The target is a WXG100 family type VII secretion target from Streptomyces mirabilis.

Target sequence: MTTPYNLVDTGAMRQAVQSFEVTERKLAAIRANVSGQLGSLTAGWTGEVAQQYQRVMVTWVSQYERIVKDLQNMVLVLNENIAAYERGQATNSEAVASLNRTAAAGPTSI

Starting minibinder: SDAIKRIEELQKDHKKQVKEAKEKVKKELKKVKEELKAAKGKDKAKVEALKEEEEKLKLLDDILDEQSKAPKLYDNIEKDAKLVAEIQEKANN

Predicted structure:
Amino acid sequence: MTTPYNLVDTGAMRQAVQSFEVTERKLAAIRANVSGQLGSLTAGWTGEVAQQYQRVMVTWVSQYERIVKDLQNMVLVLNENIAAYERGQATNSEAVASLNRTAAAGPTSI
Amino acid sequence: SDAIKRIEELQKDHKKQVKEAKEKVKKELKKVKEELKAAKGKDKAKVEALKEEEEKLKLLDDILDEQSKAPKLYDNIEKDAKLVAEIQEKANN
């Protein structure tokens, strides 16, 4: 018998985690492509204008890596929160089941 | 909630930086194309250097196009994160 506390939709939260993980893989692929293209550009491109854009693009890649790292951290925290909610739901369900067993057996003298 | 707000700020900055970079690349491409027309038939070495510069700028524009895919993915992160926050708030009420 489930309780009203099952209103925490950890299933929907898990779907969001999966969406974050897909997004992380896509972002990592974008970062890898940009990094490879910048490396190729650097290897064959010289001059003041090229060096200026290379420095700008390296900065962009660094910011991109920070965003991917932040996403990874969000996934970790969200998984911890899901686990905490599910532990709380399991504890409440066991407490209700324990109370139901006590009520079906009758009051006890304590 | 603070992590979500930080991602939103980075997303906005990333979109702005990509847009500004693409505008700069477009201006430089226009400049190189004009110099190429002026050098054509007059200075073969300069024409070759300008063609290489044009190809590098086109590659840079392609890199920025690839980079522009990331902000759209950040929108999905924000949307999903807000949904999770709403689920958590309902549980607390």

All structures and binding outcomes here are computed predictions, not measurements.

## Step 1: E66L and L73T

E66L and L73T, in the binder's second helix, are predicted to strongly disfavor binding. Originally, E66 hydrogen-bonds to target N33 and lies against I30 and V34, while L73 covers target K26 and L27. Leucine cannot make that bond and threonine offers less nonpolar surface, but the variant has no reliable pose to show which matters. The starting design remains the running best.

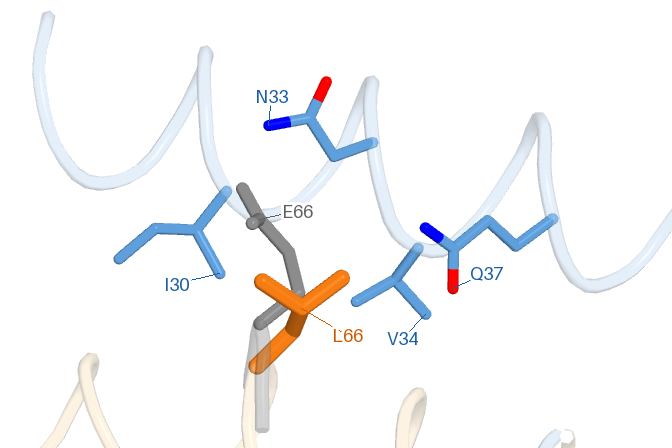
E66L beside target I30, N33, V34 and Q37, with the old side chain gray, the new one orange and target residues blue. The close-ups each come from a single predicted structure, whose polar contacts are dashed; some don't hold up in repeat predictions, and the text doesn't count them.

## Step 2: Q67F and A70W

Note on Q67F with A70W: predicted affinity weakens sharply. Q67 sits against target V34 and W60, and A70 against target Y64. Large rings may overcrowd this stretch, though the model cannot place the variant with any certainty. Both changes are dropped.

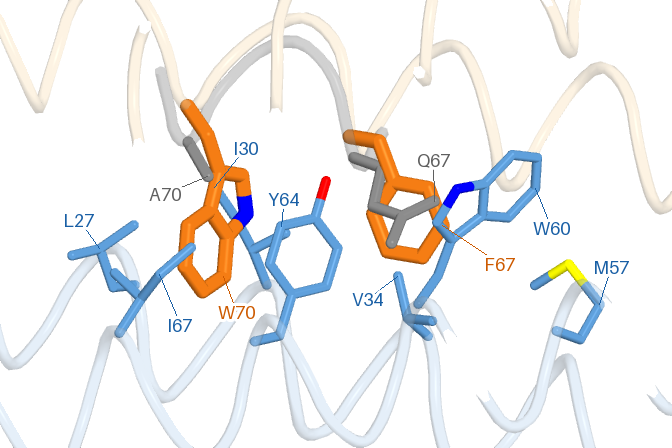
Q67F and A70W among target L27, V34, W60 and Y64.

## Step 3: Q17M and L60A

Q17M with L60A likely favors complex formation. In the first helix, M17 gives up glutamine's hydrogen bond to target Q63 but extends from target W60 onto V56 and T59, a largely nonpolar patch that plausibly suits methionine.

In the second helix, L60 touched target W45, Y53 and M57. The smaller A60 meets target L41 and Y53, with a backbone hydrogen bond to the latter. Nearby, binder K56 gains bonds to the target backbone at L41 and A43. The pair becomes the running best, with the credit undivided.

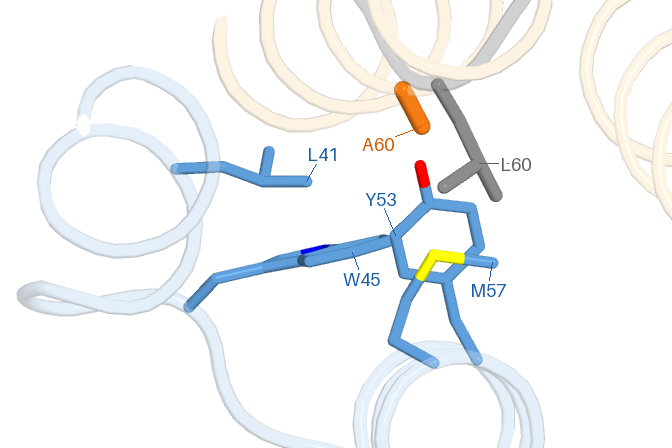
L60A beside target L41, W45, Y53 and M57.

## Step 4: Q67I and Y74W

Q67I and Y74W, placed in the running best, shift predicted binding unfavorably. I67 keeps glutamine's contacts with target M57 and W60 and adds V34, while W74 meets target L27 and I67 just as tyrosine did. The contacts don't explain the loss, although branching or extra bulk could fit poorly. Neither change is kept.

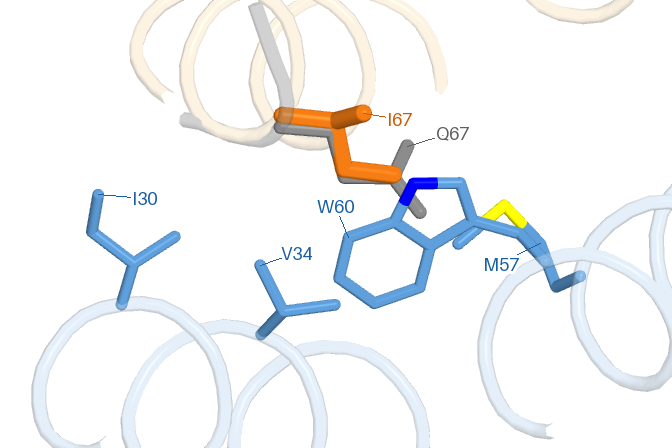
Q67I beside target I30, V34, M57 and W60.

## Step 5: A21M and I87L

A21M and I87L within the binding region favor binding in the model. A21 only grazed target V56, whereas methionine reaches Q52, Y53 and V56, probably filling space that alanine left open. Near the end of the second helix, L87 keeps isoleucine's contact with target M13 and adds A12. Either could be responsible, and both join the running best.

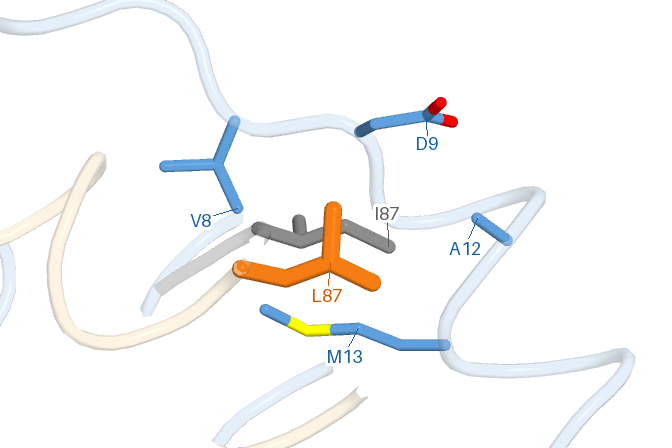
I87L beside target V8, D9, A12 and M13.

## Step 6: R6K and M17W

Note on R6K with M17W: expected affinity weakens. R6 forms a salt bridge with target D70, despite lying near the target's positive R66, and lysine loses that bridge. W17 retains target V56 and W60 but loses T59, and binder M21 slips off target Q52. A rigid ring may follow this surface less well than methionine does. The running best stands.

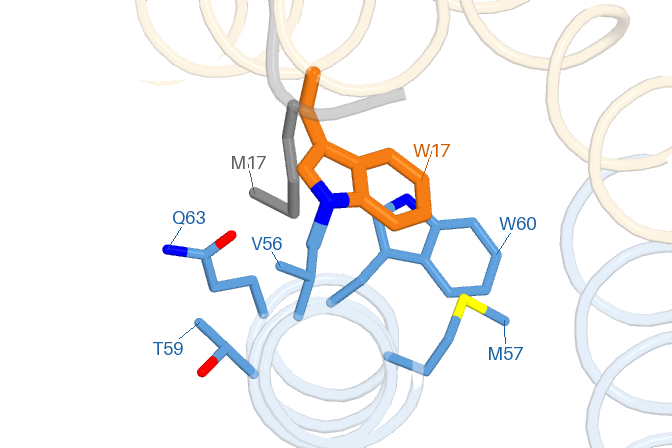
M17W beside target V56, T59, W60 and Q63.

## Step 7: M21Q and A60L

M21Q with A60L likely disfavors complex formation, so neither is kept. Q21 holds only target V56, losing methionine's reach to Q52 and Y53. L60 adds target L41 to alanine's W45 and Y53 contacts but lacks the backbone bond to Y53. Weaker nonpolar packing at binder position 21 is a reasonable suspect, though this pair cannot isolate it.

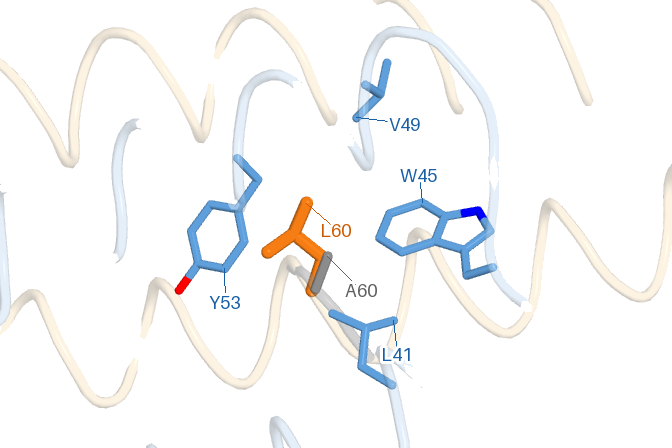
A60L beside target L41, W45, V49 and Y53.

## Step 8: R6N and A81W

R6N and A81W, added to the running best, leave predicted binding about where it was. N6 loses the salt bridge to target D70, while W81 settles against target F20 and M74, which alanine only brushed. The effects may cancel, or both may be small. Neither is carried forward.

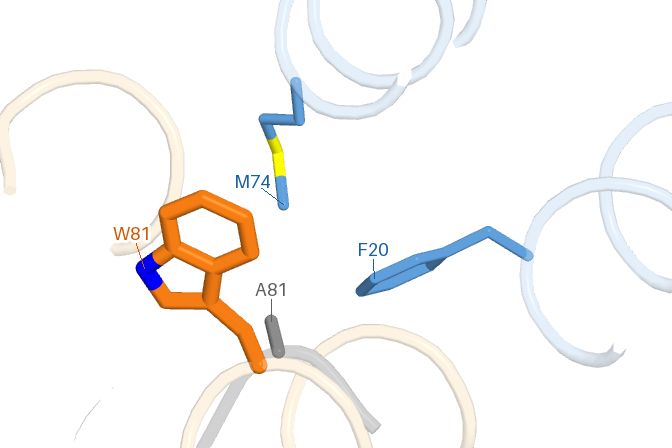
A81W beside target F20 and M74.

## Step 9: D62K and A81G

D62K and A81G have a roughly neutral influence on computed binding and are left out. Binder position 62 only skims target Q37 with either charge, and G81, like alanine, hardly reaches target F20 and M74. Both positions seem peripheral.

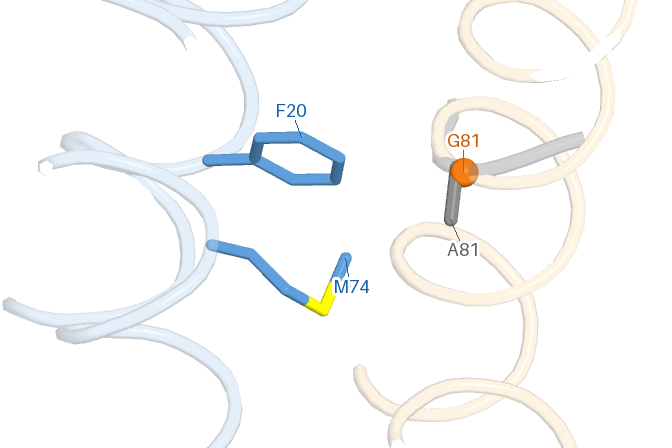
A81G beside target F20 and M74.

## Step 10: E28R and L59F

Note on E28R with L59F: predicted affinity falls steeply. Binder residue 28 touches target V49 before and after the charge reversal. L59 fits against target Q37, S40 and L41, but phenylalanine loses S40. Binder E53 also loses its hydrogen bond to target W45, and binder I63 its contact with target L38. The ring may pry this region apart, though the new charge could also contribute. Both are discarded.

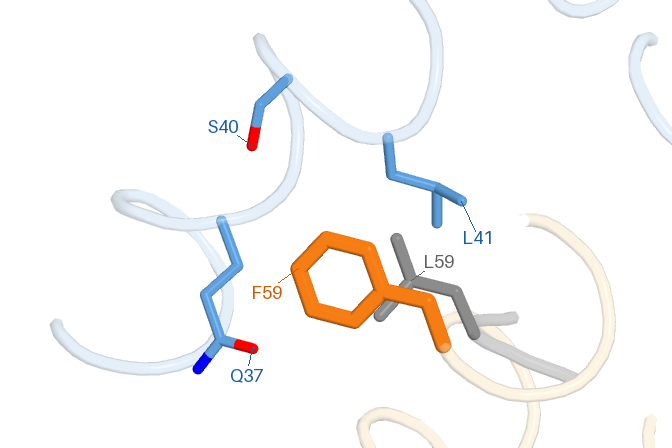
L59F beside target Q37, S40 and L41.

## Step 11: L10V and H14Q

L10V with H14Q likely favors complex formation, giving a new running best. V10 meets target Q63 and I67, as leucine did. Q14 keeps histidine's hydrogen bond to target Q63 and its packing against W60, but gives up the bond to W60 and contact with Y64.

Elsewhere, the backbone of binder Q67 now bonds to target W60, binder K69 reaches target I30, and binder R6 no longer crowds target R66. The changes may let the helices seat better, since the gain isn't evident from their own contacts.

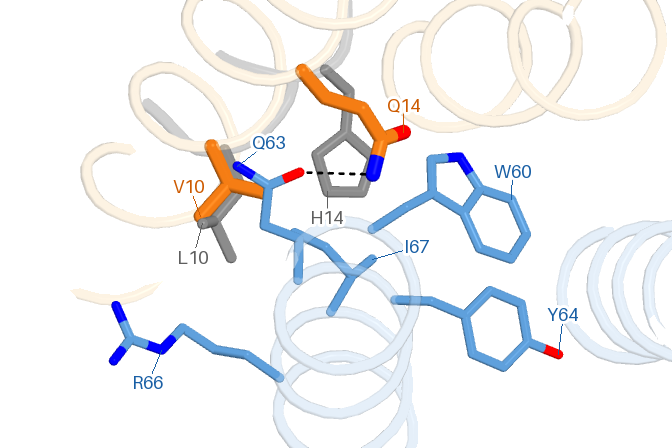
H14Q and L10V beside target W60, Q63, Y64 and I67.

## Step 12: Q67M and A91L

Q67M and A91L, placed in the running best, leave modelled binding essentially unmoved. M67 preserves glutamine's contacts with target V34 and W60, including the backbone bond, and adds M57. L91 trades alanine's contact with target V8 for D9, M13 and Y85. The extra nonpolar surface brings no evident benefit, and neither is adopted.

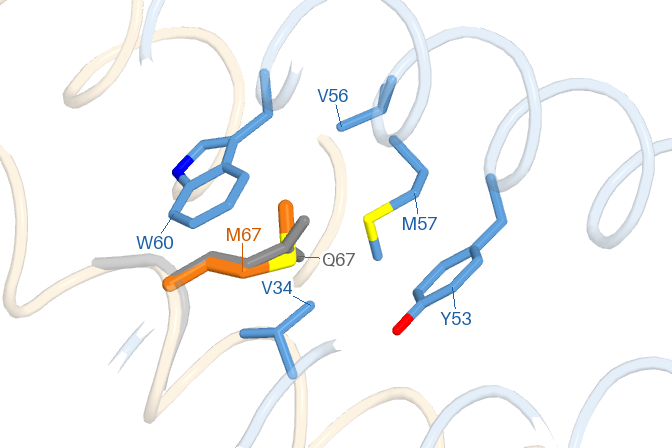
Q67M beside target V34, M57 and W60.

## Step 13: A60M and N92L

A60M and N92L have little influence on predicted binding and are not kept. Compared with alanine, M60 swaps target L41 for A50 while staying against W45 and Y53, so there seems to be room for a longer side chain. Binder residue 92 makes no lasting target contact in either form.

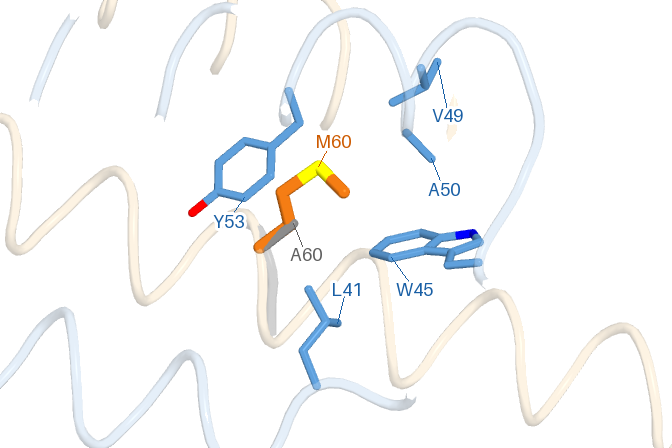
A60M beside target L41, W45, A50 and Y53.

## Step 14: A60S and A91E

Note on A60S with A91E: expected affinity stays much as it is. S60 matches alanine's contacts with target L41, W45 and Y53, and E91 still touches target V8. Both sites appear to tolerate polarity, and the running best is unchanged.

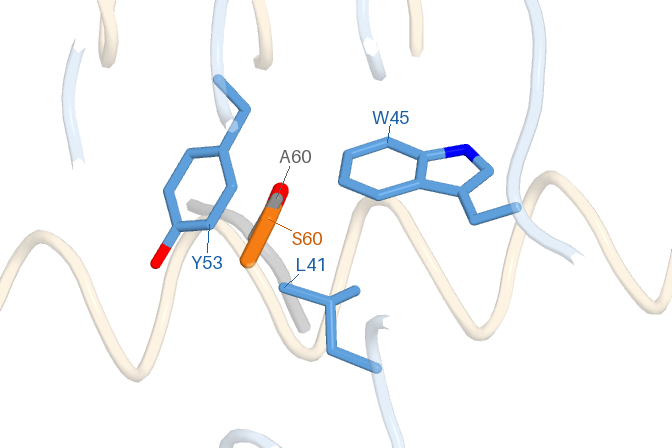
A60S beside target L41, W45 and Y53.

## Step 15: V10I and K24F

V10I with K24F likely leaves complex formation about the same. I10 adds target R66 to valine's Q63 and I67. F24 spreads over target E48, V49 and Q52, where lysine only grazed Q52. That patch is partly polar and may offer a ring little reward. Both are set aside.

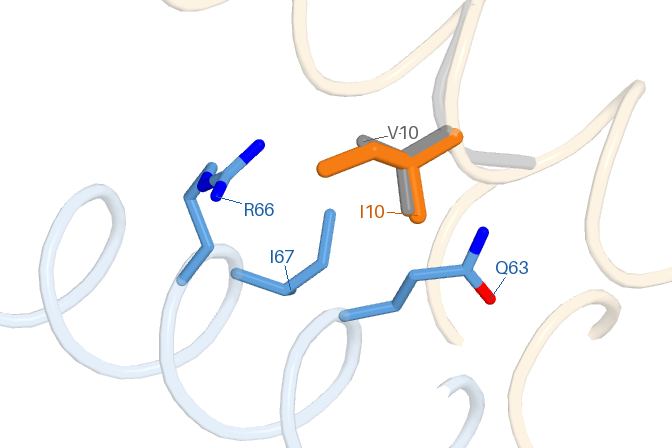
V10I beside target Q63, R66 and I67.

## Step 16: A60L and L73T

A60L and L73T, introduced into the running best, leave predicted binding roughly where it was, and neither is retained. L60 keeps target W45 and Y53 but loses L41. T73 keeps target L27 but loses K26 and I30. Tolerance of these changes points toward M21Q as the problem in step 7 and E66L in step 1, although the backgrounds differ.

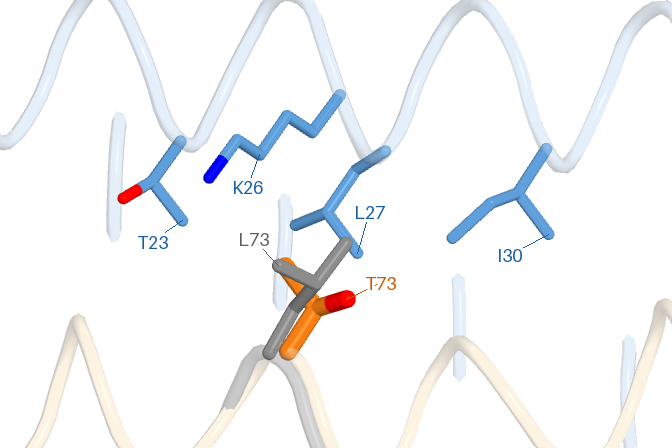
L73T beside target T23, K26, L27 and I30.

## Step 17: E28D and E53N

E28D and E53N are close to neutral for computed binding and are not carried forward. D28 still touches target V49, and N53 keeps the hydrogen bond to target W45, suggesting that this bond needs no negative charge.

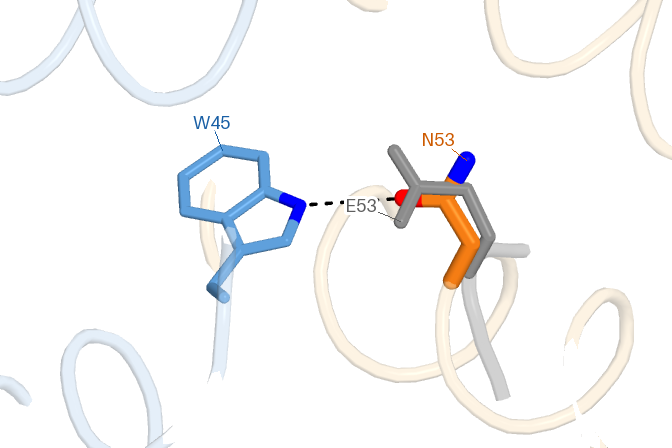
E53N beside target W45.

## Step 18: Q14K and L64F

Note on Q14K with L64F: predicted affinity drops sharply, and both are rejected. K14 stays against target W60 but exchanges the hydrogen bond to target Q63 for one to Y64. F64 adds target W60 to leucine's Y53 contact, while binder Q67 loses its backbone bond to W60. Charge, bulk or both may disturb the fit around that tryptophan.

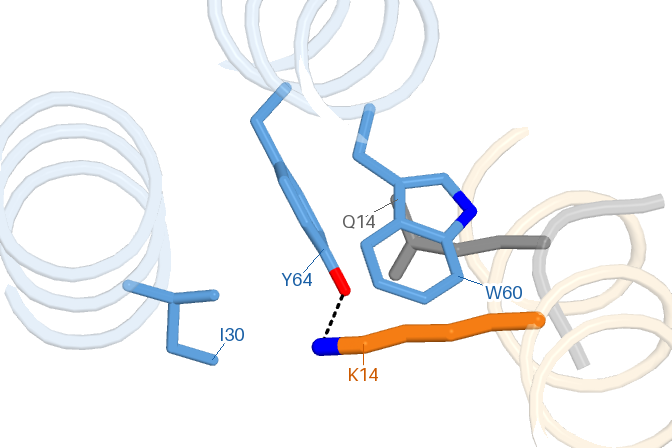
Q14K near target I30, W60 and Y64, with the old binder overlaid on the new pose.

## What the predictions favor

The overall best comes from step 11 and carries L10V, H14Q, Q17M, A21M, L60A and I87L. It is predicted to bind far better than the start, with a confidently modelled interface.

Final sequence: SDAIKRIEEVQKDQKKMVKEMKEKVKKELKKVKEELKAAKGKDKAKVEALKEEEEKLKLADDILDEQSKAPKLYDNIEKDAKLVAELQEKANN

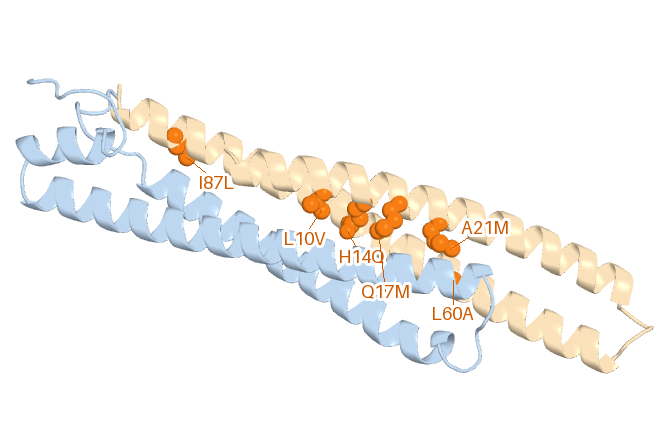
The final complex, with the target pale blue, the binder pale orange and side chains that differ from the start as orange spheres.

On the first helix, the predictions favor flexible nonpolar side chains at 17 and 21, covering target Y53, V56 and W60. They also favor a compact aliphatic residue at 10, against target I67, and a neutral hydrogen-bonding one at 14, facing target Q63.

On the second helix, the favored design has aliphatic L59, I63 and L64 along target V34, L41 and Y53, with L87 against target M13. Binder E53, K56, E66 and D80 supply hydrogen bonds to target W45, the backbone around L41, N33 and S19, respectively. Position 67 accepts unbranched glutamine or methionine, while 60, 81 and 91 tolerate a range of sizes.

The predictions argue against new aromatic bulk at binder positions 17, 59, 64, 67 and 70, positive charge at 14 or 28, glutamine at 21 and leucine at 66. Each of these came paired with another change, so the individual warnings remain inferences.